Interviewer: The target is a putative acetyltransferase from Burkholderiales: MKETEFSVAPIRAEHAVQFHQVLDAIARERIYLGQTEARSPAWVSEFVATNIKHDYAQLVALHGEQMIGWCDILPHPLPGFGHGGTLGMGVIKSWRGQGVGQALLAATIESALSRGITRVELEVYAGNAAAIGLYRKHGFVVEGVKRKARILDGRHDDVIMMALLVGMDC

The starting minibinder is: MTGSELLDKLRSQGVKIEIIEDSDQYIVAKKDKDGNKYTLLVDKVTDEIDMILLKVNGVRRRVTVEQLLQ

Folding the sequences together gives this model.
Amino acid sequence: MKETEFSVAPIRAEHAVQFHQVLDAIARERIYLGQTEARSPAWVSEFVATNIKHDYAQLVALHGEQMIGWCDILPHPLPGFGHGGTLGMGVIKSWRGQGVGQALLAATIESALSRGITRVELEVYAGNAAAIGLYRKHGFVVEGVKRKARILDGRHDDVIMMALLVGMDC
Amino acid sequence: MTGSELLDKLRSQGVKIEIIEDSDQYIVAKKDKDGNKYTLLVDKVTDEIDMILLKVNGVRRRVTVEQLLQ
């Protein structure tokens, strides 16, 4: 039986192998991520190293030493957009519905806010009711719908664009 | 204990609450209590405490209401 015991910690370089495995497993479900498989292990390792170097908000959920999920909020690089960041997250199938996503989301938003992010954006497939419910619970608002934006396995899917405005400084 | 009762109890102890998220359904709040950094996740609709996270050396772990209030 899986316990609800887990921690949420900043990503470290030694997590890169597991992060690749988690990304690949979730991508290959062909439901939640834009990718249908992870990029190469080398690409993922470089991605992790770059994010650590820039001190971006990138957190992982751990059960003991096992990575069970991640959340990151990566800032936009263009001038005038640096207060905004794009959220990506995932939880491995066996750990869904146990509060992992909720803890990751809250902790990562807190981390991003401390780094000057006041606008958090995401995209989510319309069929992902659980994720949409989680985001709405935390105050994300729908800003648009990209109708039939993806065709995969002979099915169209809409992409819902959502954002959260956080922080007390205007 | 309800989310409202916890928040009231912490305020009565002079603990200042910093609100991170305050939607119509949910509150996420941060507070330092006796040098310990906590994140409180409270469901506003049910008035339940969904989760309390204690941050130690950058790592957050779930704790109980009793552990928070000790």

Designer: Every structure and every effect on binding here is a model's prediction, not a measurement.

Interviewer: The first trial is E21I, on the binder's first strand. What does it do?

Designer: E21 rests against the target's H138 and hydrogen-bonds to it. With isoleucine, computed binding goes up sharply, and this variant becomes the incumbent, the design that later trials build on. I21 nestles among the target's I109, H138 and L164. That patch is largely nonpolar, so it probably suits a hydrocarbon better than a charge that must shed water.

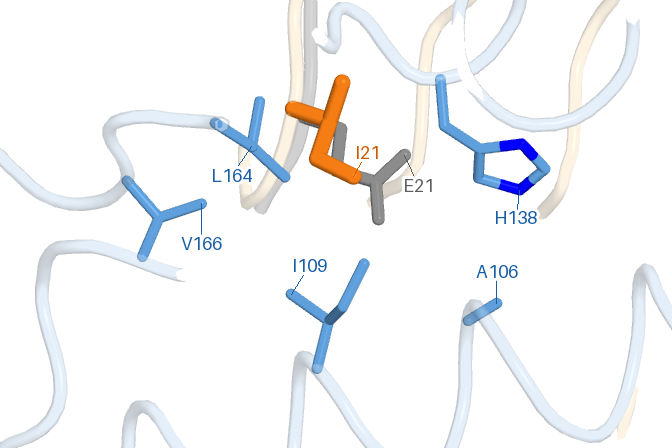
E21I with target residues I109, H138 and L164, showing the old side chain in gray, the new in orange and the target's residues in blue. Each close-up shows one of several predicted models, with close polar atoms joined by dashes; the description keeps to bonds found in a majority of the models.

Interviewer: What about K30R, on the second strand?

Designer: K30 lies against the target's E110. Computed binding stays about level, so the incumbent stands. Arginine adds a salt bridge to E110, but competition from water may leave that pairing worth little.

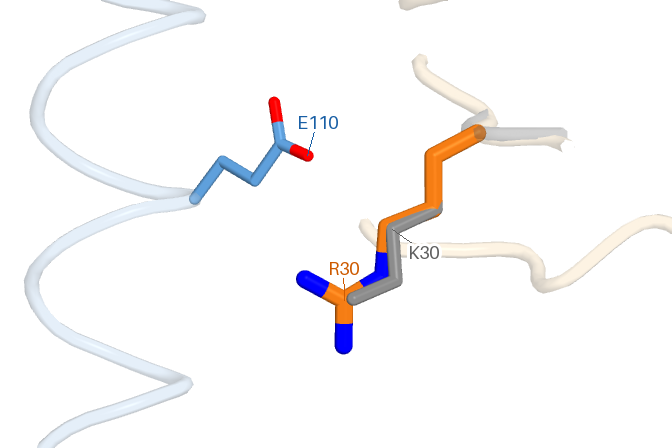
K30R beside the target's E110.

Interviewer: On the same strand, Y26L replaces a tyrosine that touches the target's K137 and H138. How does it fare?

Designer: It is more likely to bind, by the model, and is carried forward. Leucine makes no consistent target contact here, while the binder's D50 gains a hydrogen bond to the target's Q102. Removing the bulky ring may let neighbouring residues settle better.

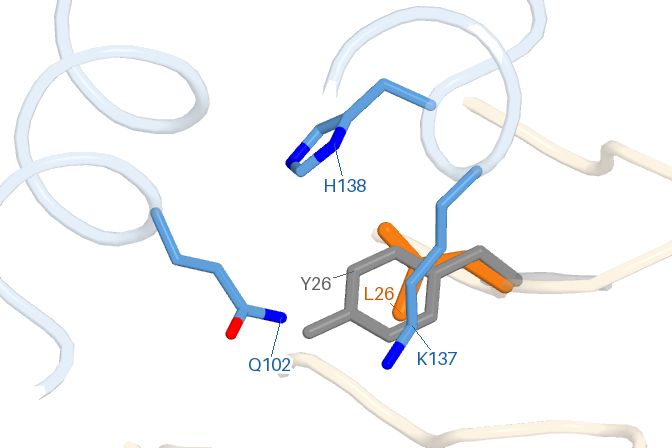
Y26L with the target's Q102, K137 and H138.

Interviewer: And M51Y, on the fourth strand?

Designer: M51 sits over the target's G99 and A103. Computed binding goes down steeply, and methionine stays. Tyrosine touches the target's F6 and G99 and hydrogen-bonds to the Q98 backbone, but leaves A103. The binder's V28 gains contact with the target's A106, while its L53 and R62 lose the target's A103 and F6, respectively. A rigid ring seems to upset a close fit that flexible methionine allows.

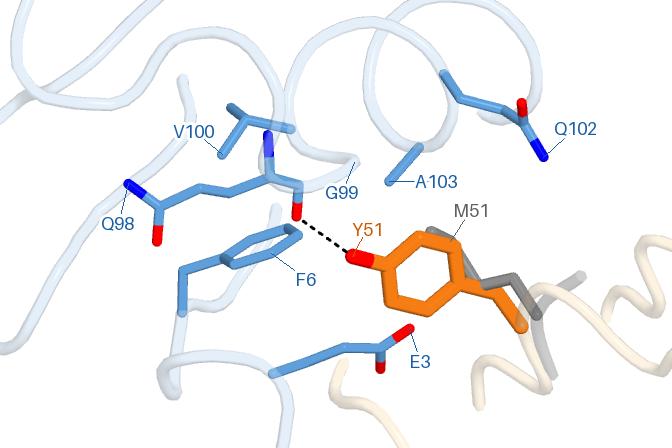
M51Y among the target's F6, Q98, G99 and A103.

Interviewer: What happens with R60Y, on the fifth strand?

Designer: R60 pairs backbone to backbone with the target's V8, touches A107 and forms a salt bridge with E110. The variant is about as likely to bind, by the model, and is not adopted. Tyrosine keeps the backbone bond, lies against the target's V8, L59, A107 and E110, and hydrogen-bonds to E110, which the binder's K30 also touches. The added packing may just offset the lost salt bridge.

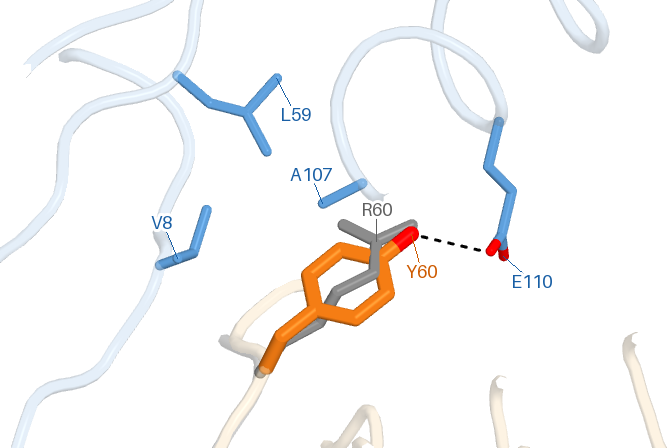
R60Y with the target's V8, L59, A107 and E110.

Interviewer: L41R changes a third-strand leucine that rests on the target's Q102 and A106. What follows?

Designer: The design is far less likely to bind, by the model, so the incumbent holds. No reliable bound arrangement emerges from which to read new contacts. Presumably a long, charged side chain is hard to bury against this target helix.

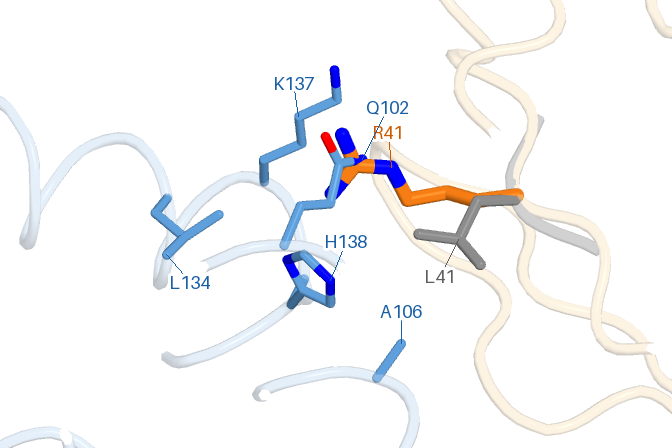
L41R laid onto the earlier design's pose, near the target's Q102, A106, K137 and H138.

Interviewer: And L41F, at that same spot against the target's Q102 and A106?

Designer: Computed binding goes down, and leucine stays. Phenylalanine still touches both, but the binder's I21 loses the target's I109, and its T39 loses a hydrogen bond to the target's E110, although binder K30 gains a salt bridge there. The larger ring probably nudges the sheet out of place, suggesting that size matters as well as nonpolar character.

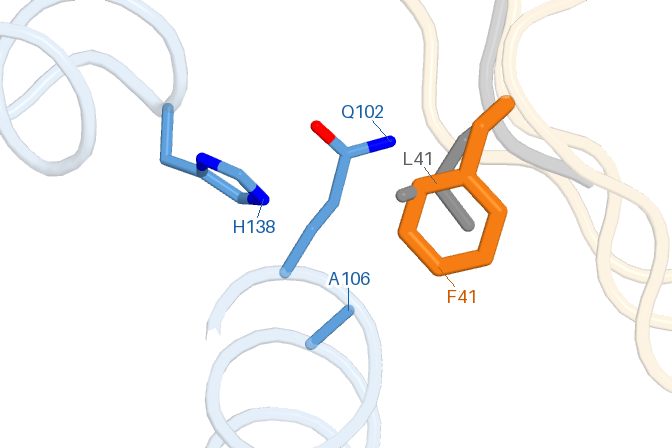
L41F beside the target's Q102, A106 and H138.

Interviewer: What does Q67M do, in the binder's second helix?

Designer: Q67 has no lasting contact with the target. Computed binding is essentially unchanged, and the incumbent remains. Methionine finds no steady partner either, though the binder's K30 touches the target's E110. The position seems too peripheral to matter much.

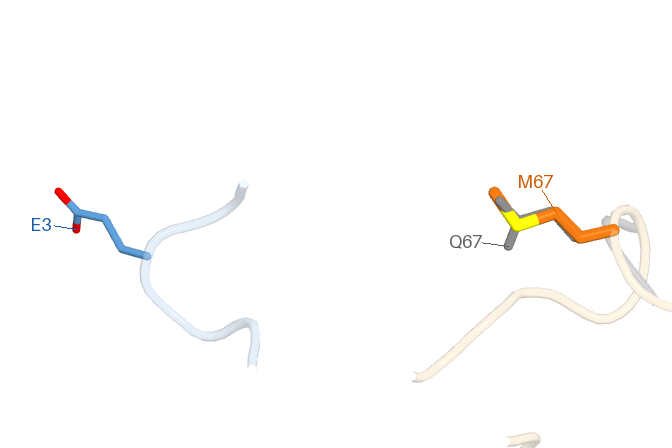
Q67M with the target's E3.

Interviewer: Q25E alters a loop residue lying against the target's K137. What is the result?

Designer: It is no more or less likely to bind, by the model, so glutamine stays. Glutamate touches K137 too, without forming a salt bridge. Opposite charges can be neighbours without pairing usefully.

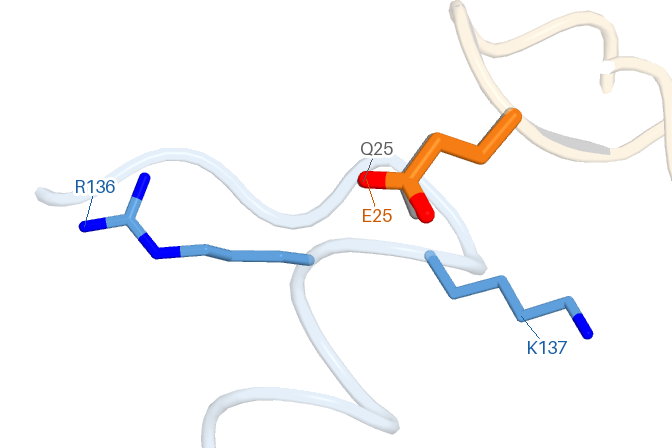
Q25E near the target's R136 and K137.

Interviewer: How about R62W, on the fifth strand?

Designer: R62 leans on the target's F6 and hydrogen-bonds to its Q98 backbone. This replacement sends computed binding down and is dropped. Tryptophan touches the target's K2 and F6 without that hydrogen bond, and the binder's M51 picks up the target's Q102. Either the lost bond or the ring's bulk could be responsible.

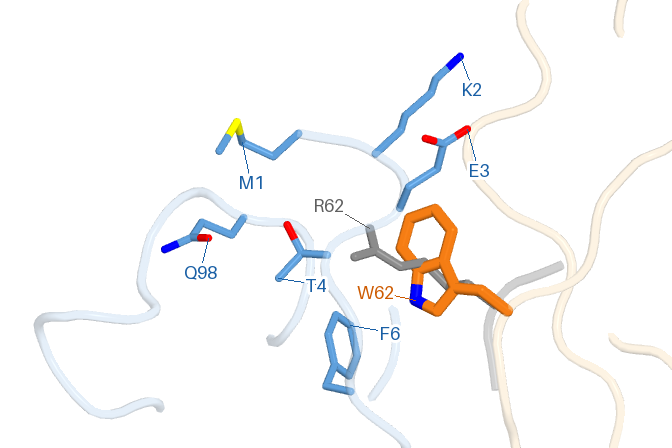
R62W with the target's K2, F6 and Q98.

Interviewer: L26I swaps a leucine that has no regular target contact in the incumbent. What comes of it?

Designer: Computed binding holds steady, and leucine is retained. Isoleucine reaches the target's K137 and H138, and the binder's M51 meets the target's Q102, but those contacts apparently add little.

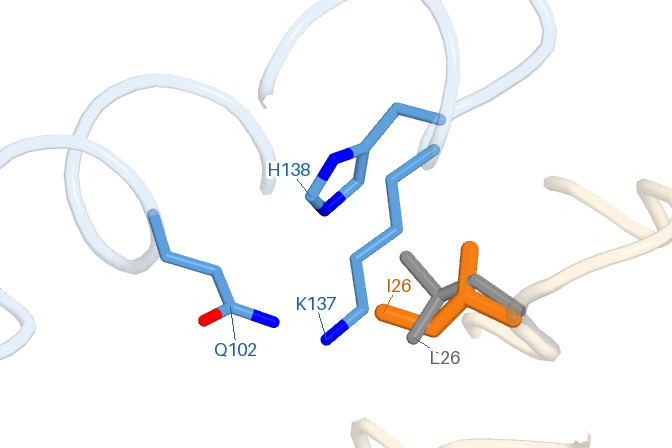
L26I alongside the target's Q102, K137 and H138.

Interviewer: And R61K, where the fifth strand touches the target's S7?

Designer: By the model, the two designs are similarly likely to bind, so the incumbent stays. Lysine touches S7 as well, and either long, positive side chain seems adequate.

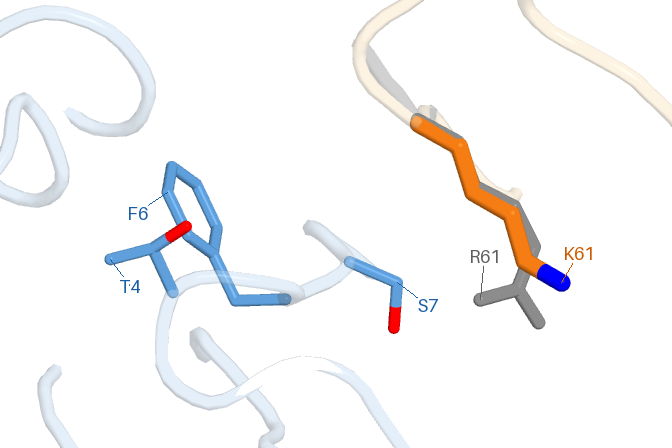
R61K near the target's T4, F6 and S7.

Interviewer: R62L replaces the arginine that meets the target's F6 and Q98 backbone. How does that go?

Designer: Computed binding hardly moves, and arginine is kept. Leucine holds on to F6 but lacks the Q98 bond, while the binder's M51 touches the target's Q102. Since that bond appears dispensable, tryptophan's penalty more likely comes from its size or shape.

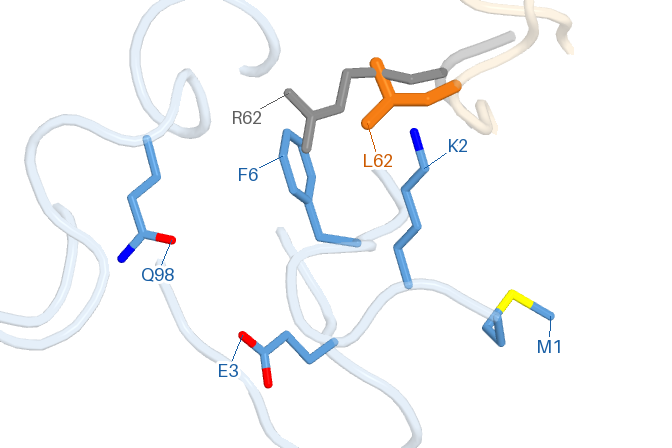
R62L with the target's F6 and Q98.

Interviewer: What about K31F, on the second strand?

Designer: K31 makes no consistent contact with the target. Computed binding goes up, and this becomes the incumbent. Phenylalanine makes none either, though the neighbouring binder residue K30 now touches the target's E110. That contact also appears in variants that bring no gain, so the contacts don't explain this result.

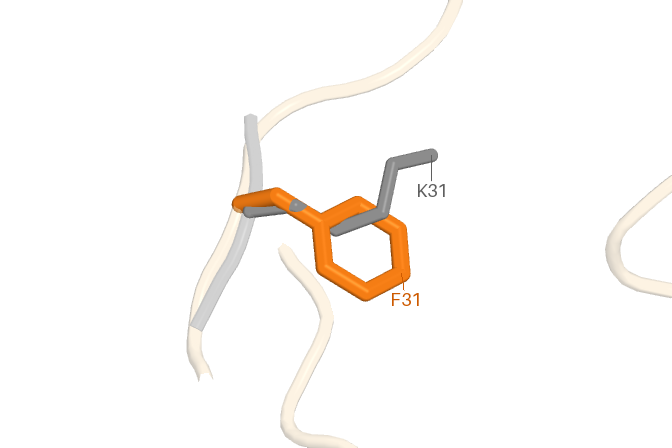
K31F, with no target residue close enough to be drawn.

Interviewer: S23Q changes a loop serine that hydrogen-bonds to the backbone of the target's K137. What is the effect?

Designer: The variant is less likely to bind, by the model, and serine stays. Glutamine loses the bond and rests against the target's G139 instead. It is probably too long to place its polar end where serine's hydroxyl fits.

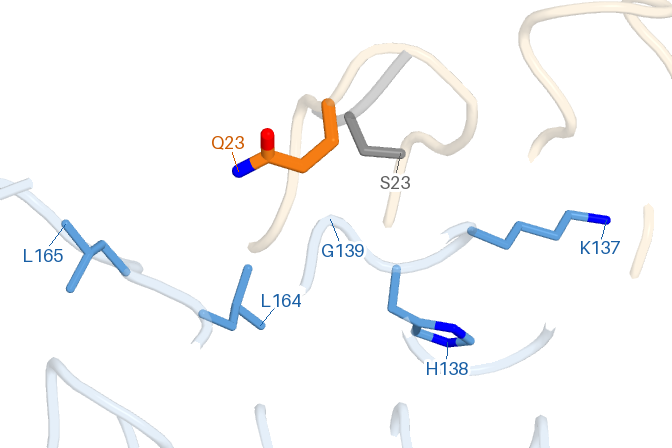
S23Q by the target's K137, H138 and G139.

Interviewer: How does L26S compare?

Designer: In the current incumbent, L26 does touch the target's K137 and H138. Computed binding is much the same, so leucine remains. Serine contacts K137 and hydrogen-bonds to its backbone, while the binder's I21 and D43 gain packing against the target's L164 and K137, respectively. With leucine, isoleucine and serine all comparable, the earlier gain here plausibly comes from removing tyrosine.

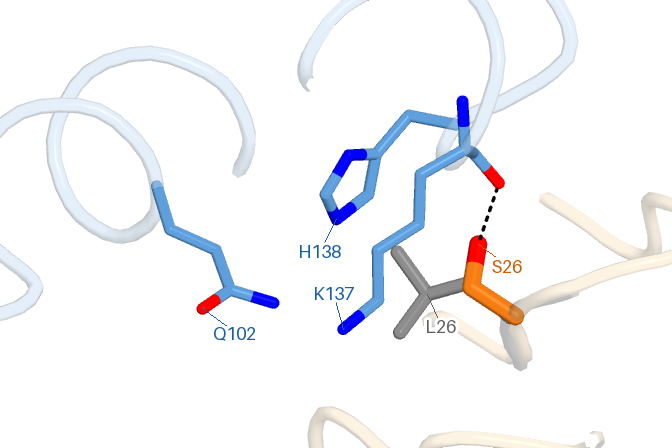
L26S with the target's Q102, K137 and H138.

Interviewer: And L53R, on the fourth strand?

Designer: L53 covers the target's A103. Computed binding goes down a long way, and the replacement is discarded. The model settles on no trustworthy placement for this binder, so its contacts are unknown. A likely cause is that alanine's small nonpolar surface offers nothing to compensate a buried charge.

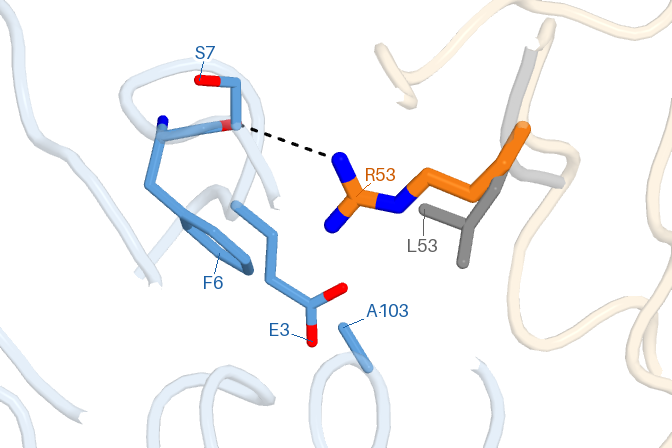
L53R with the target's F6, S7 and A103.

Interviewer: I21Y replaces the isoleucine lying against the target's I109 and H138. Where does that leave things?

Designer: About equally likely to bind, by the model, so isoleucine stays. Tyrosine keeps those contacts, extends to the target's L164 and V166, and hydrogen-bonds to H138, while the binder's K30 loses the target's E110. The patch seems to accept either an aliphatic or an aromatic surface. Glutamate also bonds to H138, so that bond is unlikely to be what counts.

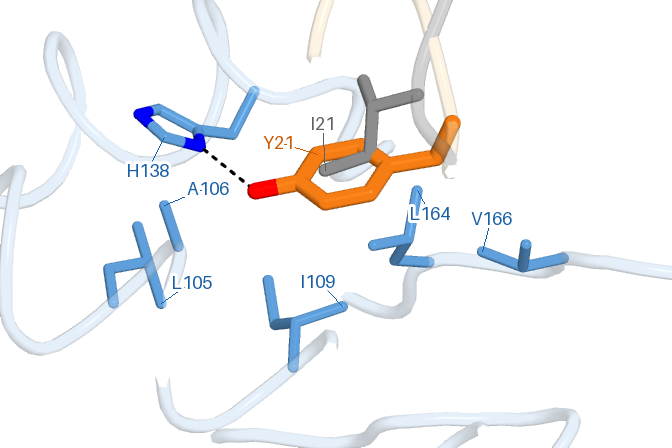
I21Y among the target's I109, H138, L164 and V166.

Interviewer: What does G58S do, in the loop before the fifth strand?

Designer: G58 only grazes the target's V8, A9 and P10. Computed binding shows no real change, and glycine is kept. Serine rests against P10, probably too marginal a contact to matter.

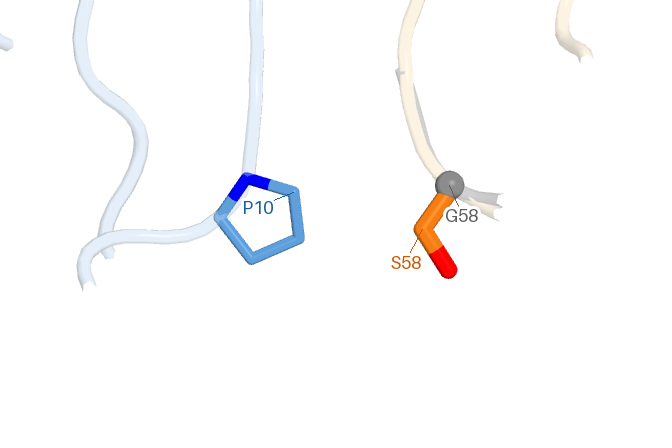
G58S beside the target's P10.

Interviewer: Which design comes out best overall?

Designer: The one carrying E21I+Y26L+K31F, which is far more likely to bind than the start, by the model, and has a confidently predicted interface. Its sequence is: MTGSELLDKLRSQGVKIEIIIDSDQLIVAKFDKDGNKYTLLVDKVTDEIDMILLKVNGVRRRVTVEQLLQ

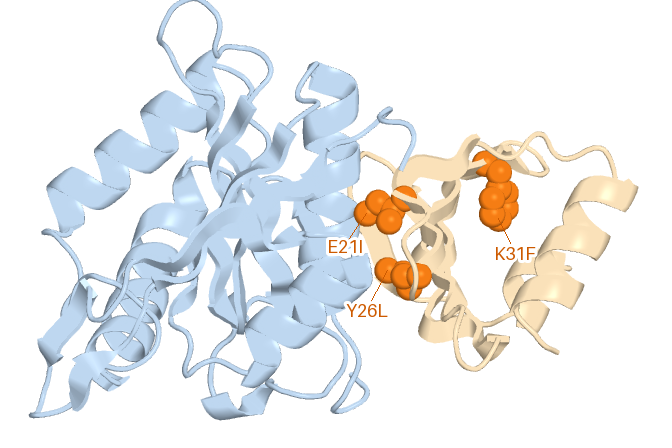
The whole final complex, with the target pale blue, the binder pale orange and the side chains that differ from the start as orange spheres.

Interviewer: So what does this target want from a binder?

Designer: The predictions favor a sheet that lays well-fitted nonpolar side chains against the target's helices. Binder position 21 does best with an uncharged residue, isoleucine or tyrosine, over the target's I109 and H138. The binder's L41, M51 and L53 cover the target's G99, Q102, A103 and A106, where room appears tight. Arginine at binder position 41 or 53 and aromatic rings at 41 or 51 are the things to avoid.

Around that core, the predictions favor a short hydrogen-bonding serine at binder position 23, something smaller than tyrosine at 26, and arginine or leucine over tryptophan at 62. They also prefer phenylalanine to lysine at 31, for no reason visible at the interface.

Polar contacts complete the modelled site: the binder's R60 pairs with the backbone of the target's V8, its T39 and R60 engage the target's E110, and its D43 and D50 form salt bridges with the target's K137, though most of these go untested. The replacements tried at binder positions 25, 30, 58, 60, 61 and 67 leave computed binding about level, even when they add contacts. The predictions reward a snug, uncharged core more than extra contacts around it.